The starting design was an antibody Fv modelled against a helical surface of an antibiotic biosynthesis monooxygenase from Clostridiaceae, with the third loop of each chain supplying most of the contact.

Target sequence: MLCTYAKCLVKPQNIQAFLTLANTLVDASRLEPGNVSYELCQAPEPDNYFAFVEKWKDQQAVALHLNSEHFNVLIQRISPLLEREMEITTMEVIL

Starting design: VH: QVQLQQSGTELKKPGASVKISCKATGYTITDNPMEWIKQRPGHGLEWIGEIDVGNGKINYNENFKGKATFTANTSSNTVYMQLSSLTSEDSAVYYCARLDPVEGFDYWGQGTLVTVSA VL: DIVMTQSQKFMSTSVGDRVSVTCKASQNVGKLLAWYQEKPGQSPKTLIYSITTRASGVPDRFTGSASGTDFTLTITNVQSEDLAEYFCQQLFLLPMTFGGGTKLEIK

Predicted structure:
């Protein structure tokens, strides 16, 4: 089982647009057979800092997600809403 | 004010090509993808594809691969669509439109009529 | 490809009436659904985006709603200037696709 988290610092004026796109990405990703969970989290401070927190069955599930149409279309639209590039980290779940 | 100004009406013979311009004012074409749409009388609207000048990515509808080619000139803030090997099926009004990530196609050009006849 | 179906190609109504233009998506499109208005001799203009949100300058007599993959544009208190063709569009997956359009005629 793999855990992925993608940190997003959103331009403050773009938060509502980001949430609309992120909600669609979460909903579509949860329908993928290899997805265990897919959530958007918000930092309590600063409130424009978010993370996608994801669990996947295996590396094949992650690869299918990264190659999916919904991921690629929605990430292209999300990217200009951010202050900087998304920071993505993947780890193996060991406990 | 954002405005998209397209080139004028084109009268072409079968086998020719045409290049339609879409000049943007009120924003910079590297900031948003530009979309191209075909409208034939009685056939509604069909998405041709998009060009994101900012990241260099181009997406064509499969039905228009080999037919349409997108280019841009950032110095003139202008996007172009070339249609090759024209047939009567290419007779239509063609629009450019700006893509907003949430609002969709928020600004449209005035349209360019292309007529292909022998 | 996601198919967007507007089953009624023509609708006729009268000033002051309520009319509903329908659109069905062949699969889930999230909230990435827009409605466009094309008046005679004019280019299309965004009316509704994100299913329910009116674009700037659009009167509140235009409303959007959804039930699953069934989408509705409702026009209350129809005015003569609402004579137009109305298109739905999904913006979720490529190719982006439009409904076939619904022409609204005002008696």
């Amino acid at each position: 089982m793999l855990c992925t988290y993608a940190k997003c610092l959103v331009k403050p004026q773009n938060i509502q647009a980001f949430l609309t796109l992120a909600n669609t990405l979460v909903d579509a990703s949860r329908l993928e057979p290899g997805n265990v969970s897919y959530e958007l989290c918000q930092a309590p401070e600063p409130d424009n800092y978010f993370a996608f927190v994801e669990k996947w069955k295996d590396q094949q599930a992650v690869a299918l997600h990264l190659n999916s149409e919904h991921f690629n279309v929605l990430i292209q639209r999300i990217s200009p809403l951010l202050e900087r590039e998304m920071e993505i980290t993947t780890m193996e779940v060991i406990l | 004010q954002v405005q998209l100004q397209q080139s004028g009406t084109e009268l072409k013979k079968p086998g020719a090509s045409v290049k339609i311009s879409c000049k943007a004012t009120g924003y910079t074409i590297t900031d948003n993808p530009m979309e191209w749409i075909k409208q034939r009388p009685g056939h509604g609207l069909e998405w041709i594809g998009e060009i994101d000048v900012g990241n260099g990515k181009i997406n064509y509808n499969e039905n228009f691969k080999g037919k349409a080619t997108f280019t841009a000139n950032t110095s003139s803030n202008t996007v172009y669509m070339q249609l090759s090997s024209l047939t009567s099926e290419d007779s239509a009004v063609y629009y450019c439109a700006r893509l907003d990530p949430v609002e969709g196609f928020d600004y449209w050009g005035q349209g360019t009529l292309v007529t292909v006849s022998a | 490809d996601i198919v967007m179906t507007q089953s009624q190609k023509f609708m006729s109504t009268s000033v002051g009436d309520r009319v509903s233009v329908t659109c069905k998506a062949s699969q889930n499109v999230g909230k990435l659904l827009a409605w466009y208005q094309e008046k005679p001799g004019q280019s299309p203009k965004t009316l509704i985006y994100s299913i329910t949100t009116r674009a700037s300058g659009v009167p509140d007599r235009f409303t959007g709603s959804a039930s699953g993959t069934d989408f509705t544009l409702t026009i209350t208190n129809v005015q003569s200037e609402d004579l137009a063709e109305y298109f739905c569009q999904q913006l979720f997956l490529l190719p982006m696709t439009f409904g076939g359009g619904t022409k609204l005629e005002i008696k």

Residues are numbered sequentially along each chain, not by an antibody scheme. Light-chain CDR3 lay across target Thr24, Ala28, Glu69, His70 and Val73 and hydrogen-bonded to Arg77. Heavy-chain CDR3 covered target Ala17, Thr20, Leu21 and Arg77, while heavy-chain Lys57 leaned on target Gln76. All structures and changes in binding here were computed, not measured. Each mutant was built on the baseline, the best design up to that point, and compared with it.

The first mutant was heavy-chain p.Val102Phe, at a CDR3 valine nestled against target Ala17, Thr20 and Leu21. Predicted affinity was lower. No reliable binding arrangement emerged, perhaps because a phenyl ring was too large for the space.

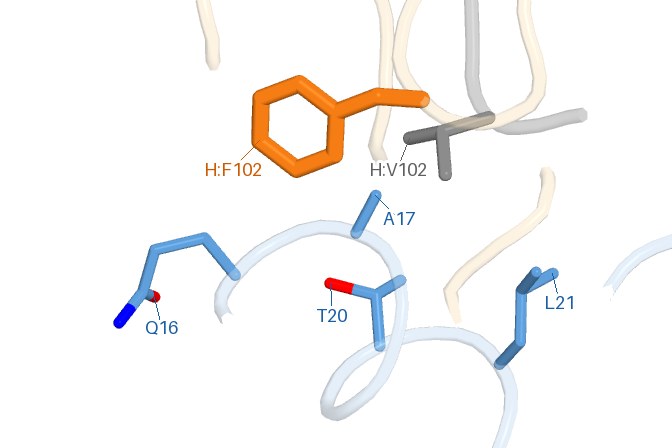
Heavy-chain p.Val102Phe near target Ala17, Thr20 and Leu21, with the old side chain gray, the new one orange and target residues blue. Dashes in these pictures mark polar contacts in a single prediction; the discussion ignores those that don't recur across predictions.

Next, heavy-chain p.Asp100Glu was combined with light-chain p.Lys31Leu + p.Leu94Arg. The CDR3 aspartate had no persistent contact, the CDR1 lysine grazed target Thr24, and the CDR3 leucine rested on target Val73. The predicted effect was positive, and this mutant became the baseline. Light-chain Arg94 kept Val73, formed a salt bridge with target Glu69 and hydrogen-bonded to target Gln76, as heavy-chain Asp52 now did too. Light-chain Leu31 gained contact with target Thr20 and a backbone hydrogen bond to Thr24, while heavy-chain Glu100 stayed unengaged. Pairing opposite charges plausibly helped, but the credit could not be divided.

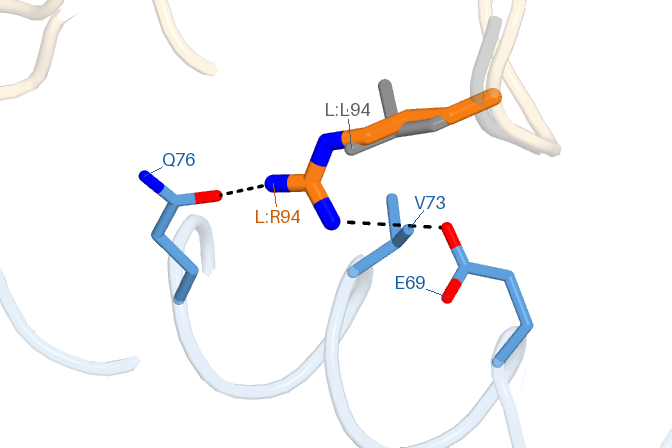
Light-chain p.Leu94Arg with target Glu69, Val73 and Gln76.

Light-chain p.Leu93Gln put a polar side chain where leucine had lain against target Glu69 and His70. Predicted affinity was essentially unchanged, so leucine stayed. Glutamine only brushed Glu69 and Val73, but heavy-chain Pro101 picked up target Leu81, possibly in compensation.

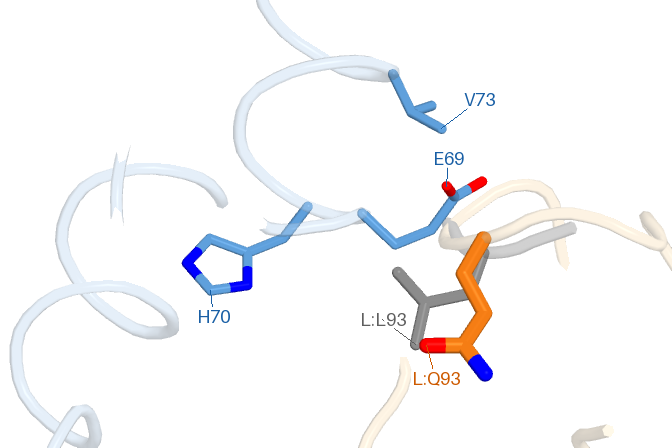
Light-chain p.Leu93Gln beside target Glu69, His70 and Val73.

Heavy-chain p.Gly54Glu + p.Asn55Lys, at CDR2 positions without lasting contacts, came with light-chain p.Arg94Leu, at the residue engaging target Glu69, Val73 and Gln76. Together they had a negative predicted effect. Heavy-chain Glu54 made no stable contact, Lys55 skimmed target Gln76, and Val102 gained target Thr20. Light-chain Leu94 held only a backbone hydrogen bond to target Glu69, and heavy-chain Asp52 let go of Gln76. The missing salt bridge was a likely, though unisolated, cause.

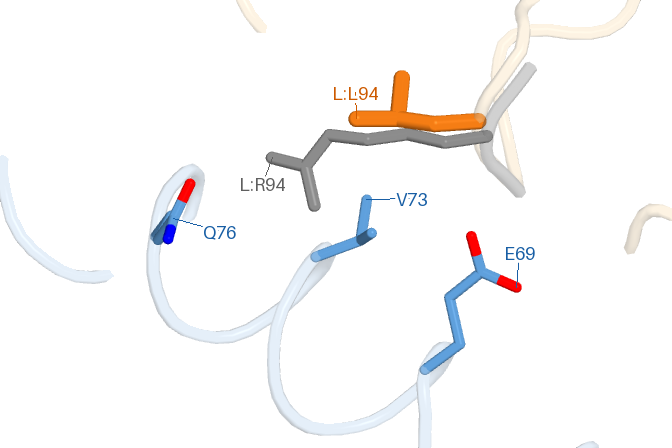
Light-chain p.Arg94Leu near target Glu69, Val73 and Gln76.

Light-chain p.Leu31Val + p.Leu93Phe + p.Arg94Lys altered the residues meeting target Thr20 and Thr24, Glu69 and His70, and Glu69, Val73 and Gln76, respectively. Predicted affinity was much lower, and the complex could not be modelled with confidence. Retaining a positive charge at light-chain position 94 was insufficient in this combination.

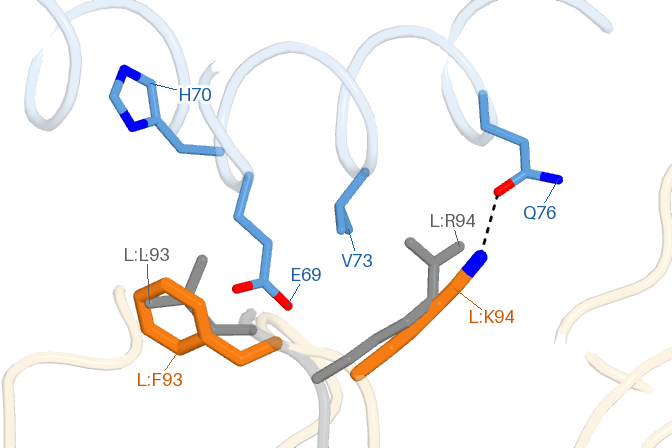
Light-chain p.Arg94Lys and p.Leu93Phe with target Glu69, His70, Val73 and Gln76.

Heavy-chain p.Gly54Lys added a charged side chain at a glycine that had no regular partner on the target. Predicted affinity was higher, and the replacement joined the baseline. Lysine found no regular partner either, so contacts did not explain the gain; longer-range electrostatics or a change in the loop might have.

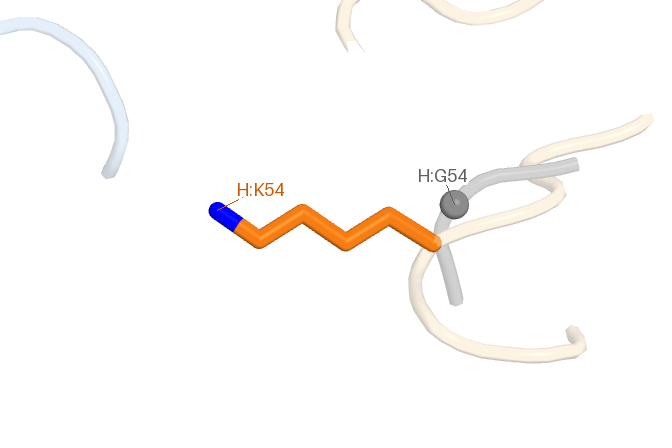
Heavy-chain p.Gly54Lys, with no target residue near enough to draw.

In light-chain CDR2, p.Ser50Asp replaced a serine in glancing contact with target Thr20. The predicted effect was negative. Aspartate touched Thr20 just as lightly, leaving the contacts uninformative, although an unpaired charge at the interface rim could have been costly.

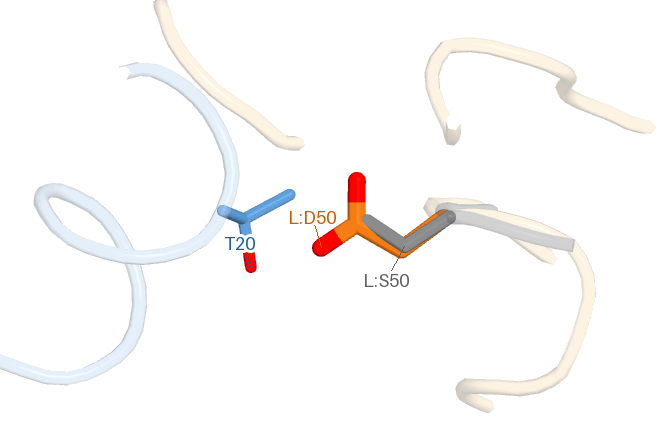
Light-chain p.Ser50Asp beside target Thr20.

Light-chain p.Val29His changed a CDR1 valine that scarcely reached target Thr24. This mutant had lower predicted affinity. Histidine made the same faint contact, and light-chain Leu31 lost its backbone hydrogen bond to Thr24. The larger, more polar ring may have disturbed the loop as a whole.

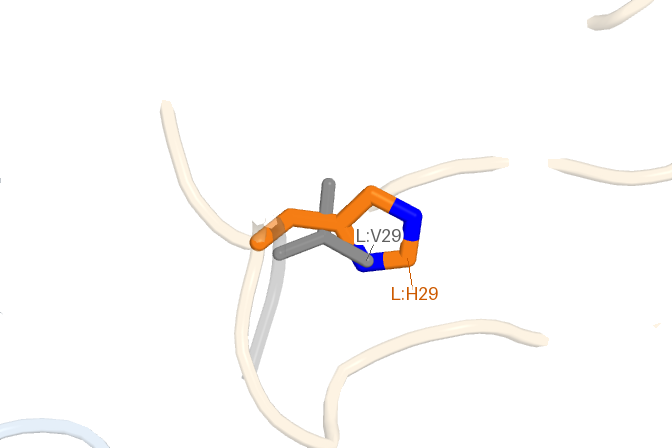
Light-chain p.Val29His, with no target residue within drawing range.

Light-chain p.Leu31Ile exchanged isomers at a residue then touching target Thr20 and Asn23 and bonded through the backbone to Thr24. The predicted effect was neutral, and leucine was retained. Isoleucine kept only Thr20, suggesting that the other contacts, including that hydrogen bond, mattered little by themselves.

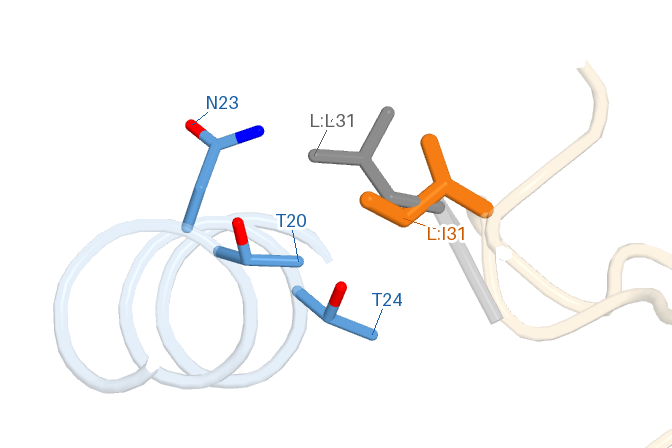
Light-chain p.Leu31Ile with target Thr20, Asn23 and Thr24.

Light-chain p.Met96Tyr addressed a CDR3 methionine in marginal contact with target Arg77. Predicted affinity was much higher, making this the new baseline. Tyrosine settled against target Val73. Its broad, rigid ring probably covered that hydrophobic side chain in a way the flexible methionine had not.

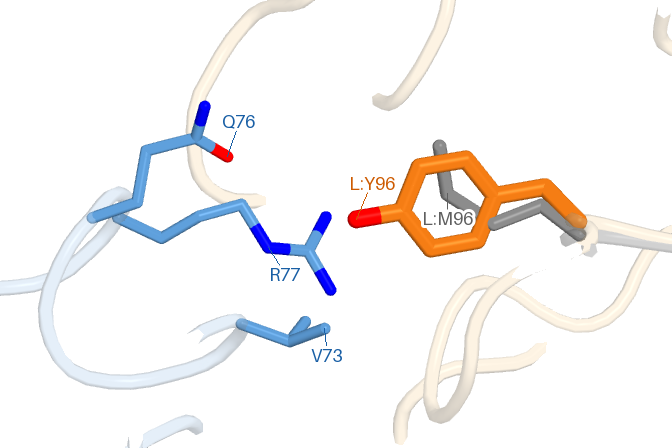
Light-chain p.Met96Tyr near target Val73, Gln76 and Arg77.

Heavy-chain p.Pro33Ala + p.Leu99Trp accompanied light-chain p.Leu93Ile. The CDR1 proline had rested on target Gln76, the heavy-chain CDR3 leucine on Arg77, and the light-chain leucine on Glu69 and His70. A large negative effect was predicted, with no dependable model of the complex. Tryptophan may have crowded the interface, but any of the replacements could have been responsible.

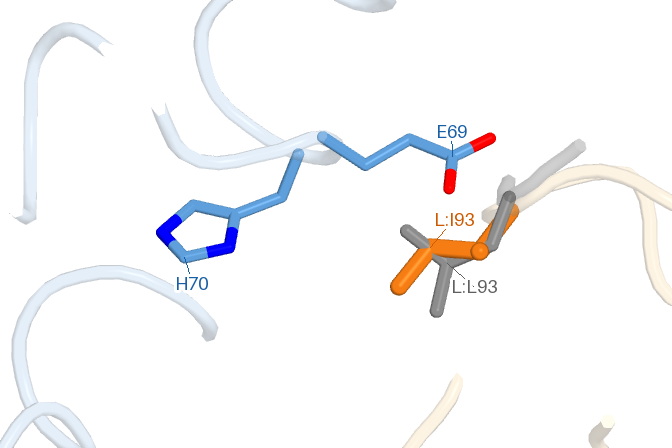
Light-chain p.Leu93Ile beside target Glu69 and His70.

Heavy-chain p.Glu50Ala shortened a CDR2 glutamate that hydrogen-bonded to target Gln76. Predicted affinity was far lower. Alanine made no lasting contact, and heavy-chain Pro33 and light-chain Arg94 also lost their hold on Gln76. The carboxylate seemed to organize several contacts around that glutamine.

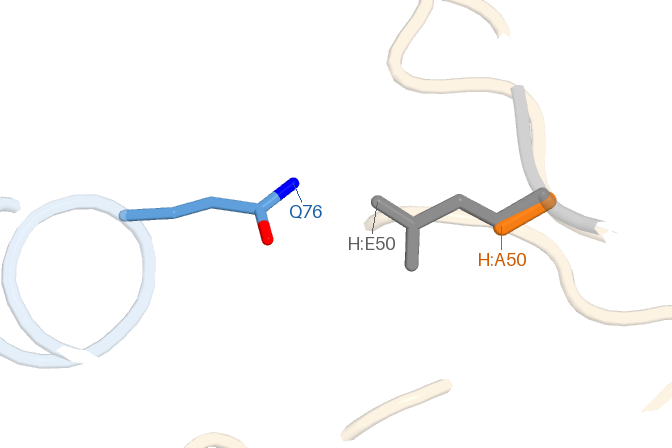
Heavy-chain p.Glu50Ala and target Gln76.

With heavy-chain p.Pro33Leu, the proline lying against target Gln76 gave way to a larger aliphatic residue. The predicted effect was negative. Leucine still met Gln76, but the hydrogen bond from heavy-chain Glu50 disappeared, so the extra bulk may have pushed those partners out of alignment.

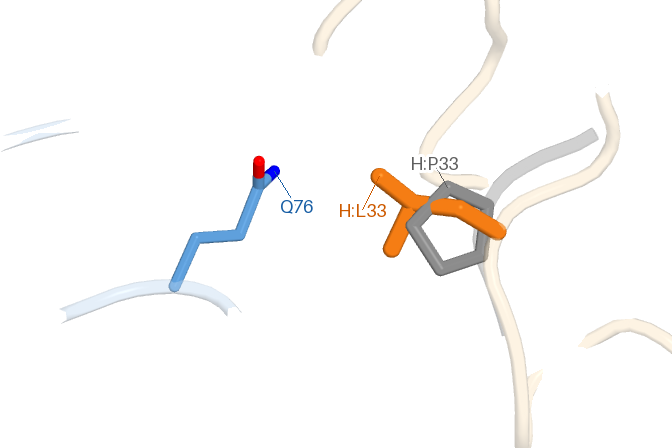
Heavy-chain p.Pro33Leu next to target Gln76.

Heavy-chain p.Glu50Leu substituted a nonpolar side chain of similar size for the glutamate bonded to target Gln76. Its predicted effect was strongly negative, and the binding mode was uncertain. Taken with the alanine result, this suggested that the position needed a hydrogen-bonding group, not just volume.

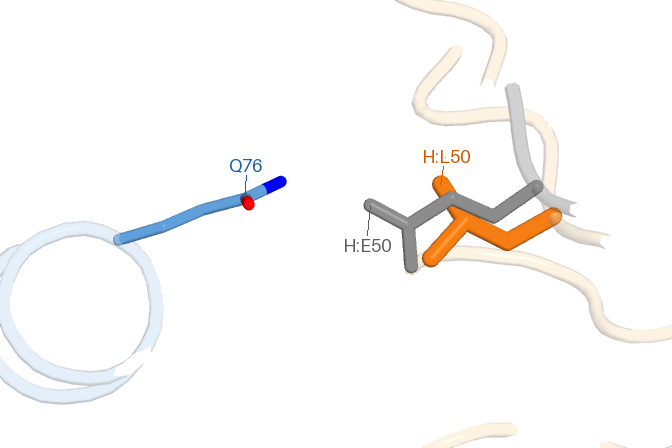
Heavy-chain p.Glu50Leu near target Gln76.

Light-chain p.Leu91His + p.Leu93Phe + p.Arg94Leu reworked CDR3. The first position had a backbone hydrogen bond to target Arg77, the second touched Glu69 and His70, and the third engaged Glu69, Val73 and Gln76. Predicted affinity was much lower, and no trustworthy placement was found. Added ring bulk and the lost charge were both possible causes.

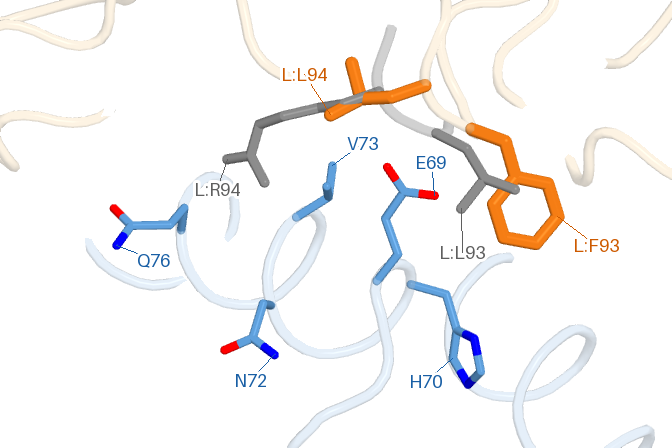
Light-chain p.Arg94Leu and p.Leu93Phe with target Glu69, His70, Val73 and Gln76.

Heavy-chain p.Pro33Arg introduced a long, charged side chain at the proline adjoining target Gln76. The predicted effect was strongly negative, and the model gave no credible complex. As with leucine, the likely problem was limited room, perhaps compounded by the charge.

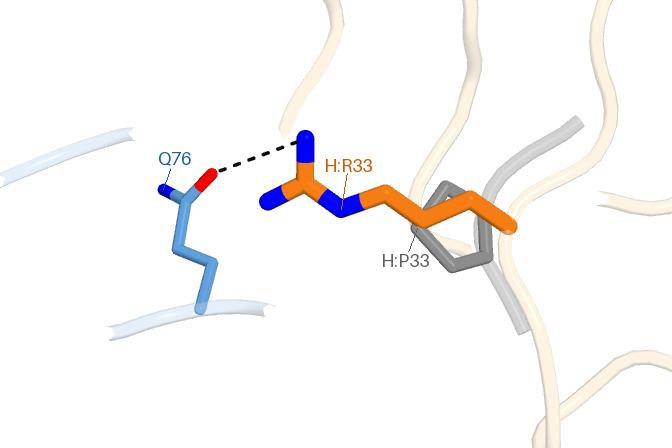
Heavy-chain p.Pro33Arg beside target Gln76.

Light-chain p.Arg94Leu was then made alone, at the arginine that paired with target Glu69, covered Val73 and hydrogen-bonded to Gln76. Predicted affinity was far lower. Leucine preserved Val73 and a backbone hydrogen bond to Glu69, but not the salt bridge or the bond to Gln76, which heavy-chain Pro33 also stopped touching. This isolated the arginine's value and pointed to its charged tip as the important part.

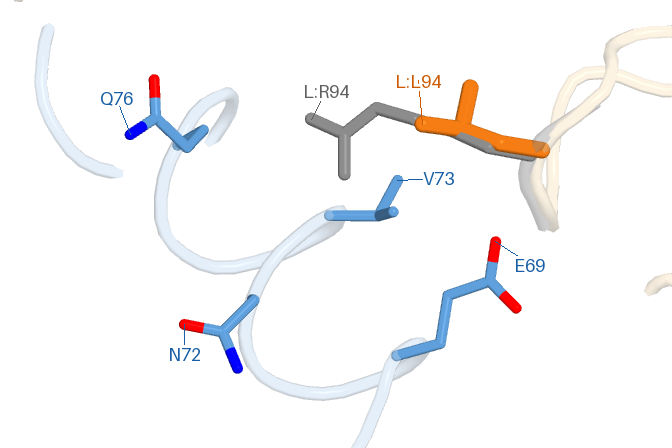
Light-chain p.Arg94Leu with target Glu69, Asn72, Val73 and Gln76.

Heavy-chain p.Leu99Phe was joined with light-chain p.Leu31His + p.Leu91Met. These leucines had, in turn, pressed on target Arg77, met Thr20 and Thr24, and bonded to Arg77 through the backbone. The predicted effect was large and negative, and the antibody could not be placed reliably. The fit around Arg77 may have suffered, although no single replacement could be blamed.

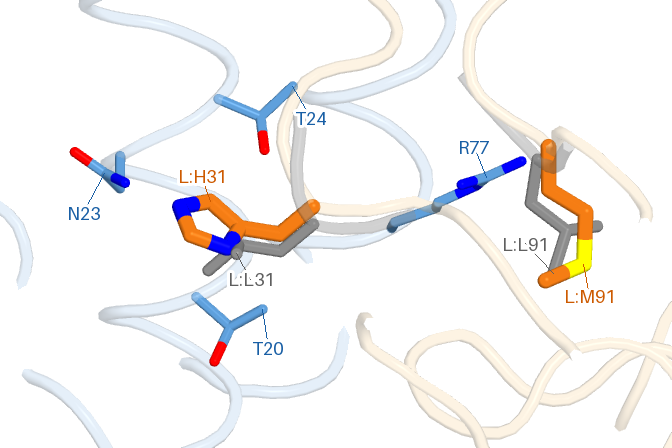
Light-chain p.Leu31His and p.Leu91Met near target Thr20, Asn23, Thr24 and Arg77.

The best design overall carried heavy-chain p.Gly54Lys + p.Asp100Glu and light-chain p.Lys31Leu + p.Leu94Arg + p.Met96Tyr. Its interface was modelled with confidence, and its predicted affinity was much higher than at the start.

Final design: VH: QVQLQQSGTELKKPGASVKISCKATGYTITDNPMEWIKQRPGHGLEWIGEIDVKNGKINYNENFKGKATFTANTSSNTVYMQLSSLTSEDSAVYYCARLEPVEGFDYWGQGTLVTVSA VL: DIVMTQSQKFMSTSVGDRVSVTCKASQNVGLLLAWYQEKPGQSPKTLIYSITTRASGVPDRFTGSASGTDFTLTITNVQSEDLAEYFCQQLFLRPYTFGGGTKLEIK

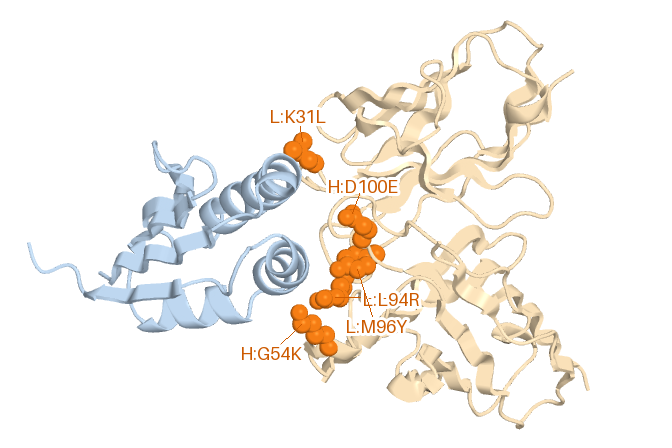
The final complex, with the target pale blue, the binder pale orange and side chains differing from the start as orange spheres.

Against this target, the predictions favored a polar network beside hydrophobic packing. Target Gln76 was surrounded by hydrogen bonds from heavy-chain Glu50, heavy-chain Asp52 and light-chain Arg94, with compact heavy-chain Pro33 alongside. That arginine also paired with target Glu69, while aromatic light-chain Tyr96 covered target Val73. Heavy-chain Leu99 and Pro101 and the backbone of light-chain Leu91 held target Arg77, and light-chain Phe92 spanned target Thr24, Ala28 and His70, though none of these antibody residues was varied alone. Small, nonpolar heavy-chain Val102 suited target Ala17 and Leu21. Light-chain position 31 accepted leucine or isoleucine, light-chain position 93 leucine or glutamine, and lysine was preferred to glycine at heavy-chain position 54. The predictions argued against nonpolar replacements for heavy-chain Glu50 or light-chain Arg94, extra bulk at heavy-chain positions 33 and 102, histidine at light-chain position 29, and aspartate at light-chain position 50.